Client: The target is an HPt domain-containing protein from Rhodospirillales: MDRDVSAIEAQIQAKLRDSFLASAQERLDLSINAFEEFVAERGEDALDAVARANHDLKGMGDSFGFPSITLIAMRIEEVLKSSPAGEPGPAQGLRECFQLMNSILAEGTDPGVEATAQQLG

The starting nanobody, numbered sequentially, is: QVQLQESGGGLVQPGGSLRLSCAASGFTVSDYAMGWFRQAPGKEREFVAASMSKFGITNYADSVKGRFTISTDNAKNTVYLQMNSLNSGDTAVYYCAALPKEALGGEISVSDFYWGQGTQVTVSS

Structure prediction before any mutation:
Amino acid sequence: MDRDVSAIEAQIQAKLRDSFLASAQERLDLSINAFEEFVAERGEDALDAVARANHDLKGMGDSFGFPSITLIAMRIEEVLKSSPAGEPGPAQGLRECFQLMNSILAEGTDPGVEATAQQLG
Amino acid sequence: QVQLQESGGGLVQPGGSLRLSCAASGFTVSDYAMGWFRQAPGKEREFVAASMSKFGITNYADSVKGRFTISTDNAKNTVYLQMNSLNSGDTAVYYCAALPKEALGGEISVSDFYWGQGTQVTVSS
Repeated sequence: MDRDVSAIEAQIQAKLRDSFLASAQERLDLSINAFEEFVAERGEDALDAVARANHDLKGMGDSFGFPSITLIAMRIEEVLKSSPAGEPGPAQGLRECFQLMNSILAEGTDPGVEATAQQLG
Repeated sequence: QVQLQESGGGLVQPGGSLRLSCAASGFTVSDYAMGWFRQAPGKEREFVAASMSKFGITNYADSVKGRFTISTDNAKNTVYLQMNSLNSGDTAVYYCAALPKEALGGEISVSDFYWGQGTQVTVSS
């Protein structure tokens, strides 16, 4: 008798998850492109674009059941605030964050906050 | 107390347009996933459209893509469904629904939703 309810629930879950993954990927791509523009040309506007896209990712992760996306976004925010992002060390750190986030979105499943925290070091 | 009140339903000719409204009280629509569902007589309730306005996310059932648009007016705490190019298959009771954003990260159950009373849309054939 409740099979119709379960089908509706599954449809909603799938639609919201797909919408989240697509929107998160868009913001990640925007962040990656803006960061590489900053590395090439040192524009402050490029870093602001990274910060804005990353702020959205931070909020979206927790809201859609991807707390690892939020955790990575928090690390990116921390690096942007406390380090000269164009220096080789901080820049490599940010690229590793982008790569990890990209792999989570491509997989479409969250590996867990503990595992993600260990990868972030 | 959370309440949802739909309005804007009615009788319309094929090819016509209607705009449904869902006035919300007891919560802020930008803090919720807002949606429209419909149920034709003798059929299962089906998903029509959803919006998370805070993140600019919208989603539509395949049967309504390109014809229906969900939108929000945060100042009025109201969600809309603009329905264009209506056909007889769109005849149904349309329900506004609200899901707290905290429920998005877990298993979603119909019992997690707040539902309106529904508004009838009839497309004359």

Consultant: Every structure and binding outcome here is predicted rather than measured.

Client: What does swapping the binder's Ser109 to Ala, in CDR3, do?

Consultant: Predicted affinity holds level. Alanine lacks the hydroxyl that hydrogen-bonds to target Glu9, so that bond seems dispensable. The starting design remains the parent, which only an improvement replaces.

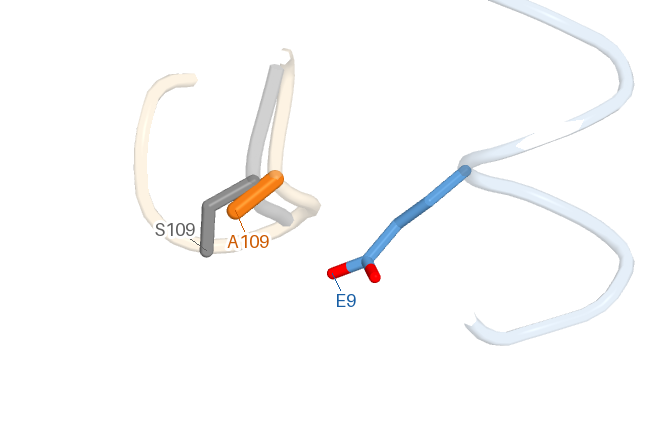
Ser109 to Ala beside target Glu9, with the old side chain gray, the new orange and target residues blue. Each close-up shows one of several predicted models, with close polar atoms joined by dashes; the text follows the consensus of the predictions, so the two can differ.

Client: And neighbouring Ile108 to Tyr?

Consultant: The modelled interaction is about as strong. Isoleucine's packing against target Ile12 and Gln13 and its backbone bond to Gln13 disappear. The binder shifts, though, and its Leu104 gains contact with target Arg17, perhaps compensating.

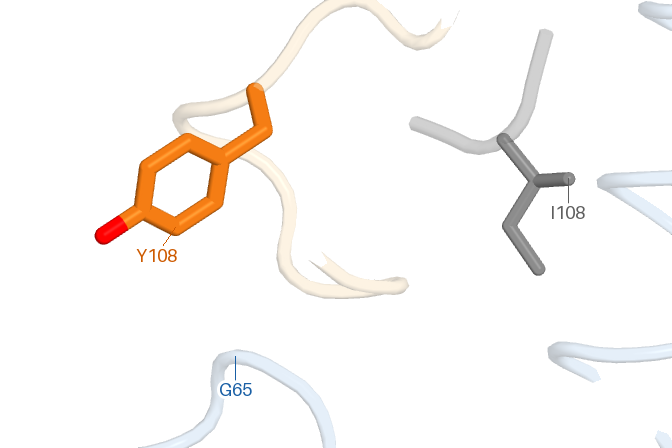
Ile108 to Tyr near target Gly65, with the old binder overlaid on the new pose.

Client: What about Phe55 to Thr in CDR2, with Ile108 to Phe and Phe113 to Tyr in CDR3?

Consultant: This candidate is a poorer predicted binder. In the parent, Phe55 covers target Gly59, Met60, Ser63 and Phe64, while Ile108 and Phe113 meet target Ile12. The candidate cannot be placed reliably, and no single swap can be blamed.

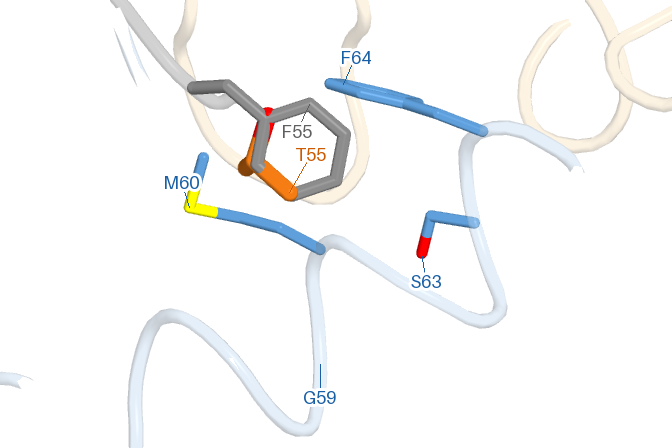
Phe55 to Thr with target Gly59, Met60, Ser63 and Phe64.

Client: Gly105 to Val, in CDR3?

Consultant: Expected affinity hardly moves. Valine rests against target Gly65, which glycine only grazes, but binder Ile108 and Ser109 lose hydrogen bonds.

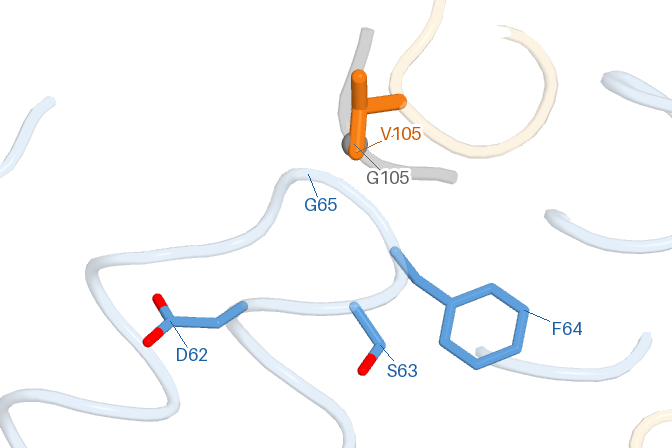
Gly105 to Val beside target Asp62 through Gly65.

Client: How about Gly106 to Ser?

Consultant: It makes no real predicted difference. Either residue bonds to target Gln13 through its backbone, which requires no particular side chain.

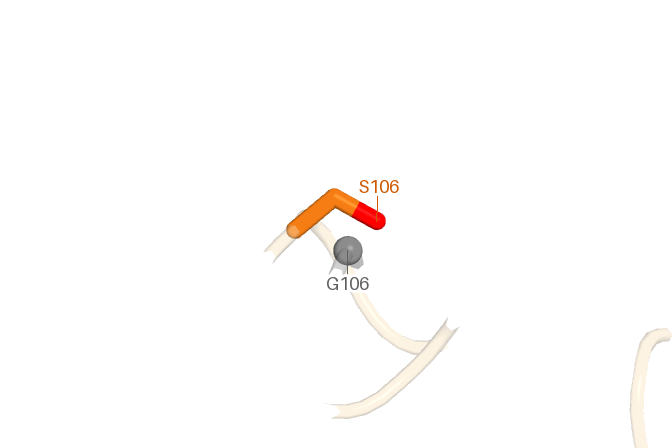
Gly106 to Ser, with no target residue near enough to show.

Client: Lys101 to Met, also in CDR3?

Consultant: That is expected to enhance affinity. Lysine merely brushes target Ser63, whereas methionine lies against target Phe64, whose ring plausibly prefers an uncharged, greasy neighbour. The binder repositions, and its Glu102 and Ala103 gain backbone bonds to target Ser63 and Gln13. This becomes the parent.

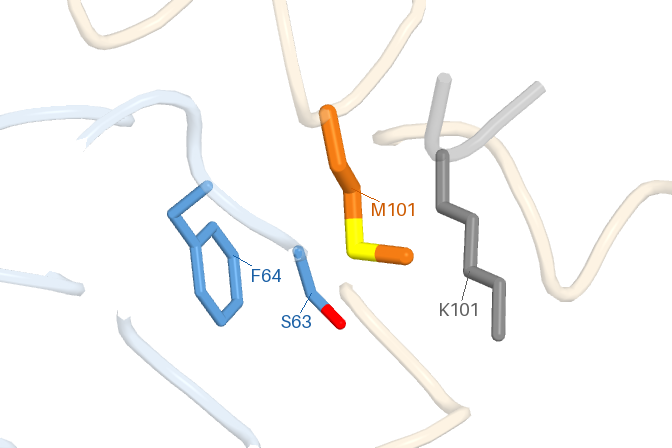
Lys101 to Met beside target Ser63 and Phe64.

Client: What happens with Phe55 to Glu, Leu99 to Gln and Phe113 to Arg?

Consultant: A large predicted loss. The parent uses Phe55 against the target's Met60 and Phe64 patch, Leu99 against its Gln13, and Phe113 against its Glu9 and Ile12. Polar or charged replacements probably suit that packing badly, but no dependable pose emerges to show how.

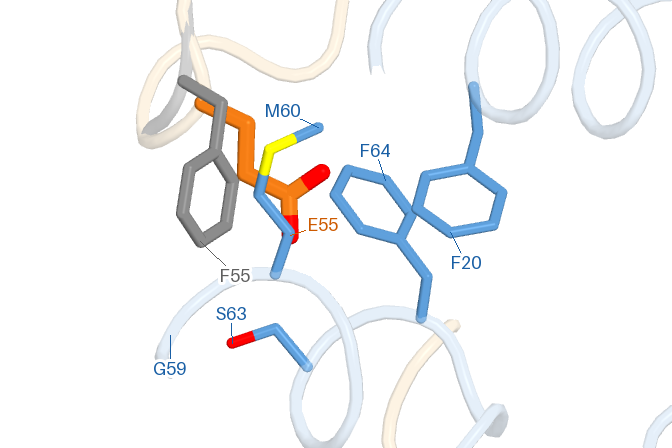
Phe55 to Glu, overlaid on the earlier pose, near target Phe20, Met60 and Phe64.

Client: And Gly105 to Thr?

Consultant: The modelled interaction gets much weaker. In this parent, Gly105 bonds backbone to backbone with target Phe64. Threonine loses that bond, the pose moves, and binder Met101 and Glu102 lose their holds on target Phe64 and Ser63. Valine is tolerated before that bond exists, so the need for glycine seems specific to the new arrangement.

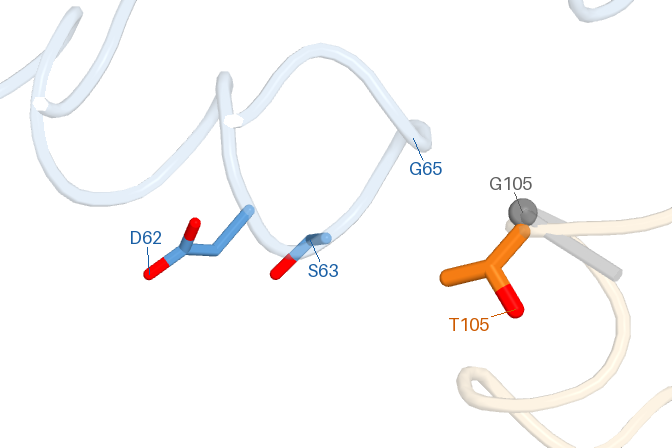
Gly105 to Thr near target Asp62, Ser63 and Gly65, with the old binder overlaid on the new pose.

Client: Val110 to Thr with Phe113 to Ile, both in CDR3?

Consultant: Predicted binding is comparable, so the parent stays. Threonine meets target Glu9 more fully than valine does. Isoleucine keeps phenylalanine's contacts with target Glu9 and Ile12, suggesting that a ring is unnecessary there.

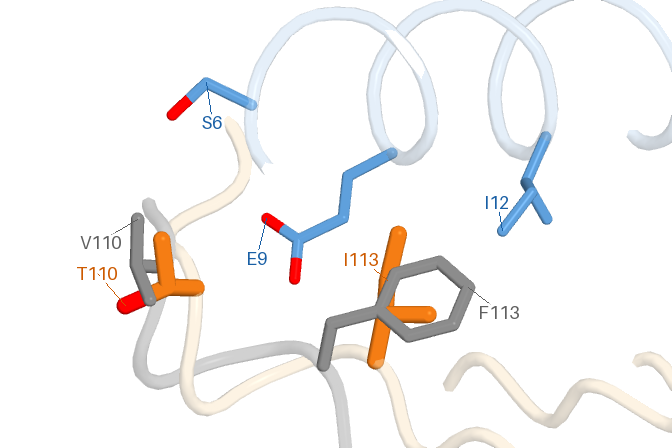
Val110 to Thr and Phe113 to Ile with target Ser6, Glu9 and Ile12.

Client: Leu99 to Thr with Gly105 to Ile?

Consultant: The pair is expected to reduce affinity. Threonine gives up leucine's contact with target Gln13. Isoleucine reaches target Arg17, Phe64 and Phe66 but forfeits glycine's backbone bond. The added packing apparently cannot cover the losses.

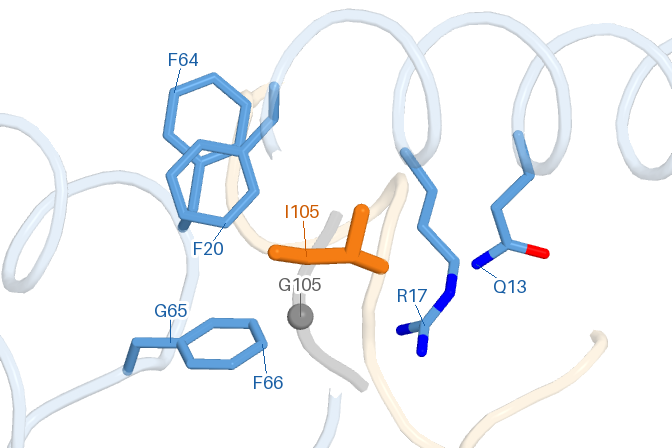
Gly105 to Ile among target Arg17, Phe64 and Phe66.

Client: What of Leu104 to Gly, Ile108 to Leu and Phe113 to Leu?

Consultant: That gives a far poorer predicted binder. Glycine removes the side chain nestled against target Leu16, Arg17 and Phe64. In the altered pose, Leu108 meets target Phe64 instead of Glu9, and Leu113 retains only target Ile12. Losing Leu104 is a plausible cause, though it is not isolated.

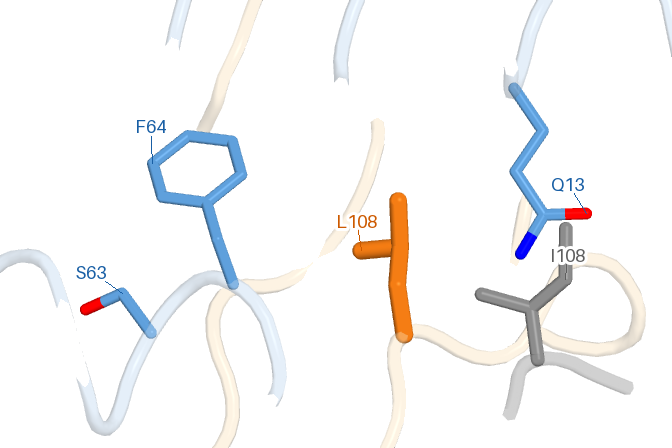
Ile108 to Leu near target Gln13, Ser63 and Phe64, with the old binder overlaid on the new pose.

Client: Gly106 to Lys with Val110 to Tyr?

Consultant: The modelled interaction gets stronger, and both swaps carry forward. Lys106 keeps the backbone bond to target Gln13. Where valine only skims the surface, the longer tyrosine reaches target Asp2 and Arg3, hydrogen-bonding to Asp2. That reach may help, though lysine could contribute too.

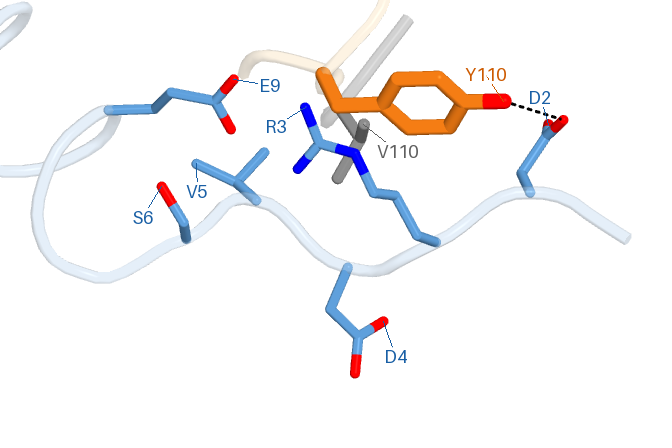
Val110 to Tyr beside target Asp2, Arg3 and Glu9.

Client: Phe55 to Trp, Ser109 to Arg and Phe113 to Ile?

Consultant: A predicted gain, making this the parent. Tryptophan's broader ring keeps phenylalanine's patch and adds target Asp56, although a backbone bond to target Arg27 goes. Arg109, like serine, makes only glancing contact, and Ile113 preserves the packing against target Glu9 and Ile12. Binder Tyr110 stops resting on target Asp2 and Arg3. Credit belongs to the swaps jointly.

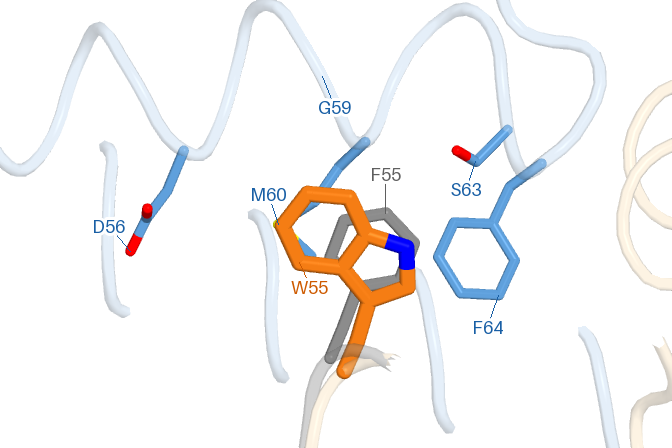
Phe55 to Trp with target Asp56, Gly59, Met60, Ser63 and Phe64.

Client: Glu102 to Lys, Lys106 to Gly and Ile108 to Phe?

Consultant: Expected affinity falls. Lys102 retains the backbone bond to target Ser63, but Gly106 loses the one to target Gln13, and Phe108 abandons isoleucine's contacts with target Glu9 and Gln13. Glycine makes that bond in earlier parents, so context probably matters.

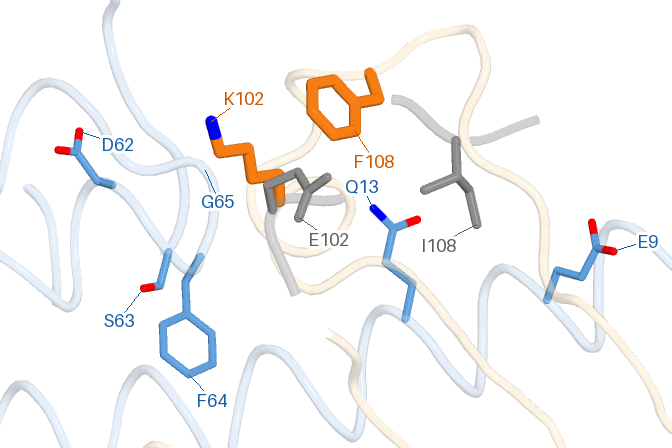
Glu102 to Lys and Ile108 to Phe with target Glu9, Gln13, Ser63 and Phe64.

Client: Ala97 to Leu, at the base of CDR3?

Consultant: Modelled binding is essentially unchanged, so alanine stays. Its contact with target Ile12 disappears with leucine, while binder Phe37 picks up target Ile8 and Gln11, possibly balancing this.

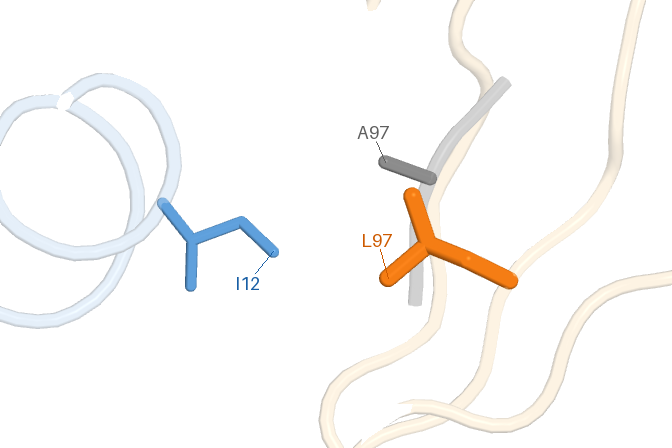
Ala97 to Leu beside target Ile12.

Client: And Ile108 to Phe alone?

Consultant: The modelled interaction weakens. The ring trades target Glu9 for Ala10 while keeping Gln13, and binder Leu104 loses its backbone bond to that glutamine. Isoleucine seems to fit this parent better, although the starting design tolerates tyrosine.

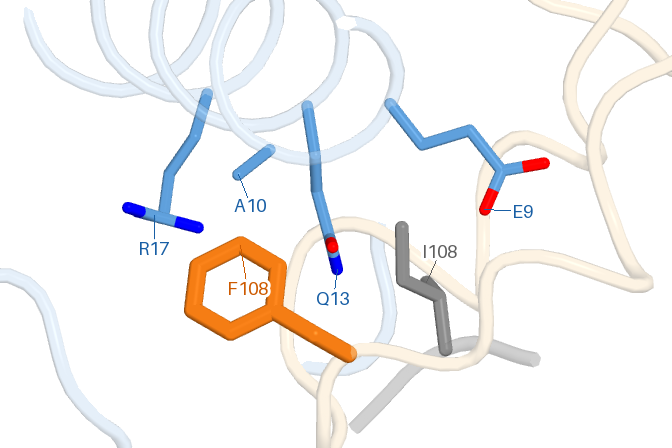
Ile108 to Phe near target Glu9, Ala10, Gln13 and Arg17.

Client: Glu107 to Asn, next door?

Consultant: It is a predicted loss. Neither residue touches the target consistently, so direct contacts don't explain it. Elsewhere, binder Ala33, Ile57 and Asn59 lose some packing.

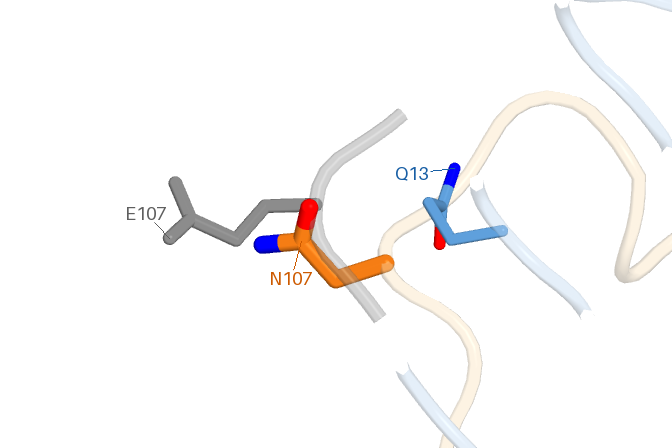
Glu107 to Asn near target Gln13.

Client: Which design comes out best overall?

Consultant: The one carrying Phe55 to Trp, Lys101 to Met, Gly106 to Lys, Ser109 to Arg, Val110 to Tyr and Phe113 to Ile. It is a far better predicted binder than the start, with moderate confidence in its interface: QVQLQESGGGLVQPGGSLRLSCAASGFTVSDYAMGWFRQAPGKEREFVAASMSKWGITNYADSVKGRFTISTDNAKNTVYLQMNSLNSGDTAVYYCAALPMEALGKEIRYSDIYWGQGTQVTVSS

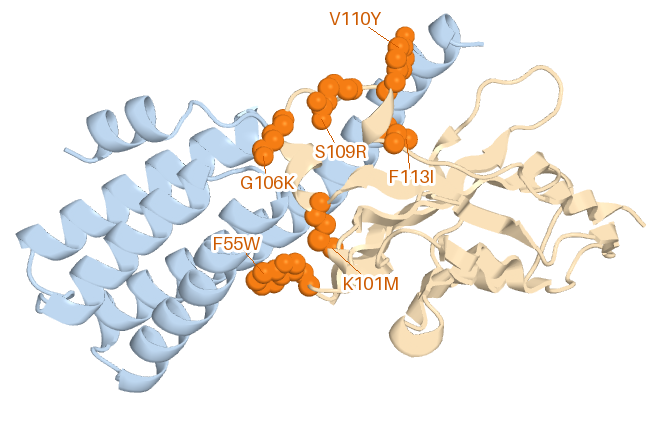
The final complex, with the target pale blue, the binder pale orange and changed side chains as orange spheres.

Client: So what does this target want from a binder?

Consultant: The predictions favor hydrophobic cover around target Phe64: a large aromatic at binder position 55, methionine at 101 and leucine at 104, supported by Met52 and Ile57. Of these, only methionine's benefit is isolated. Along the target helix bearing Glu9, Ile12 and Gln13, they favor isoleucine at binder position 108, isoleucine or phenylalanine at 113, and Tyr110 paired with Lys106.

They also favor preserving CDR3's backbone bonds to target Gln13, Arg17, Ser63 and Phe64. Once that network forms, avoid branched residues at binder position 105 and phenylalanine at 108. Keep Glu107, though its role is unclear, and avoid combinations that shrink the hydrophobic residues at 55, 99 and 104 or make them polar.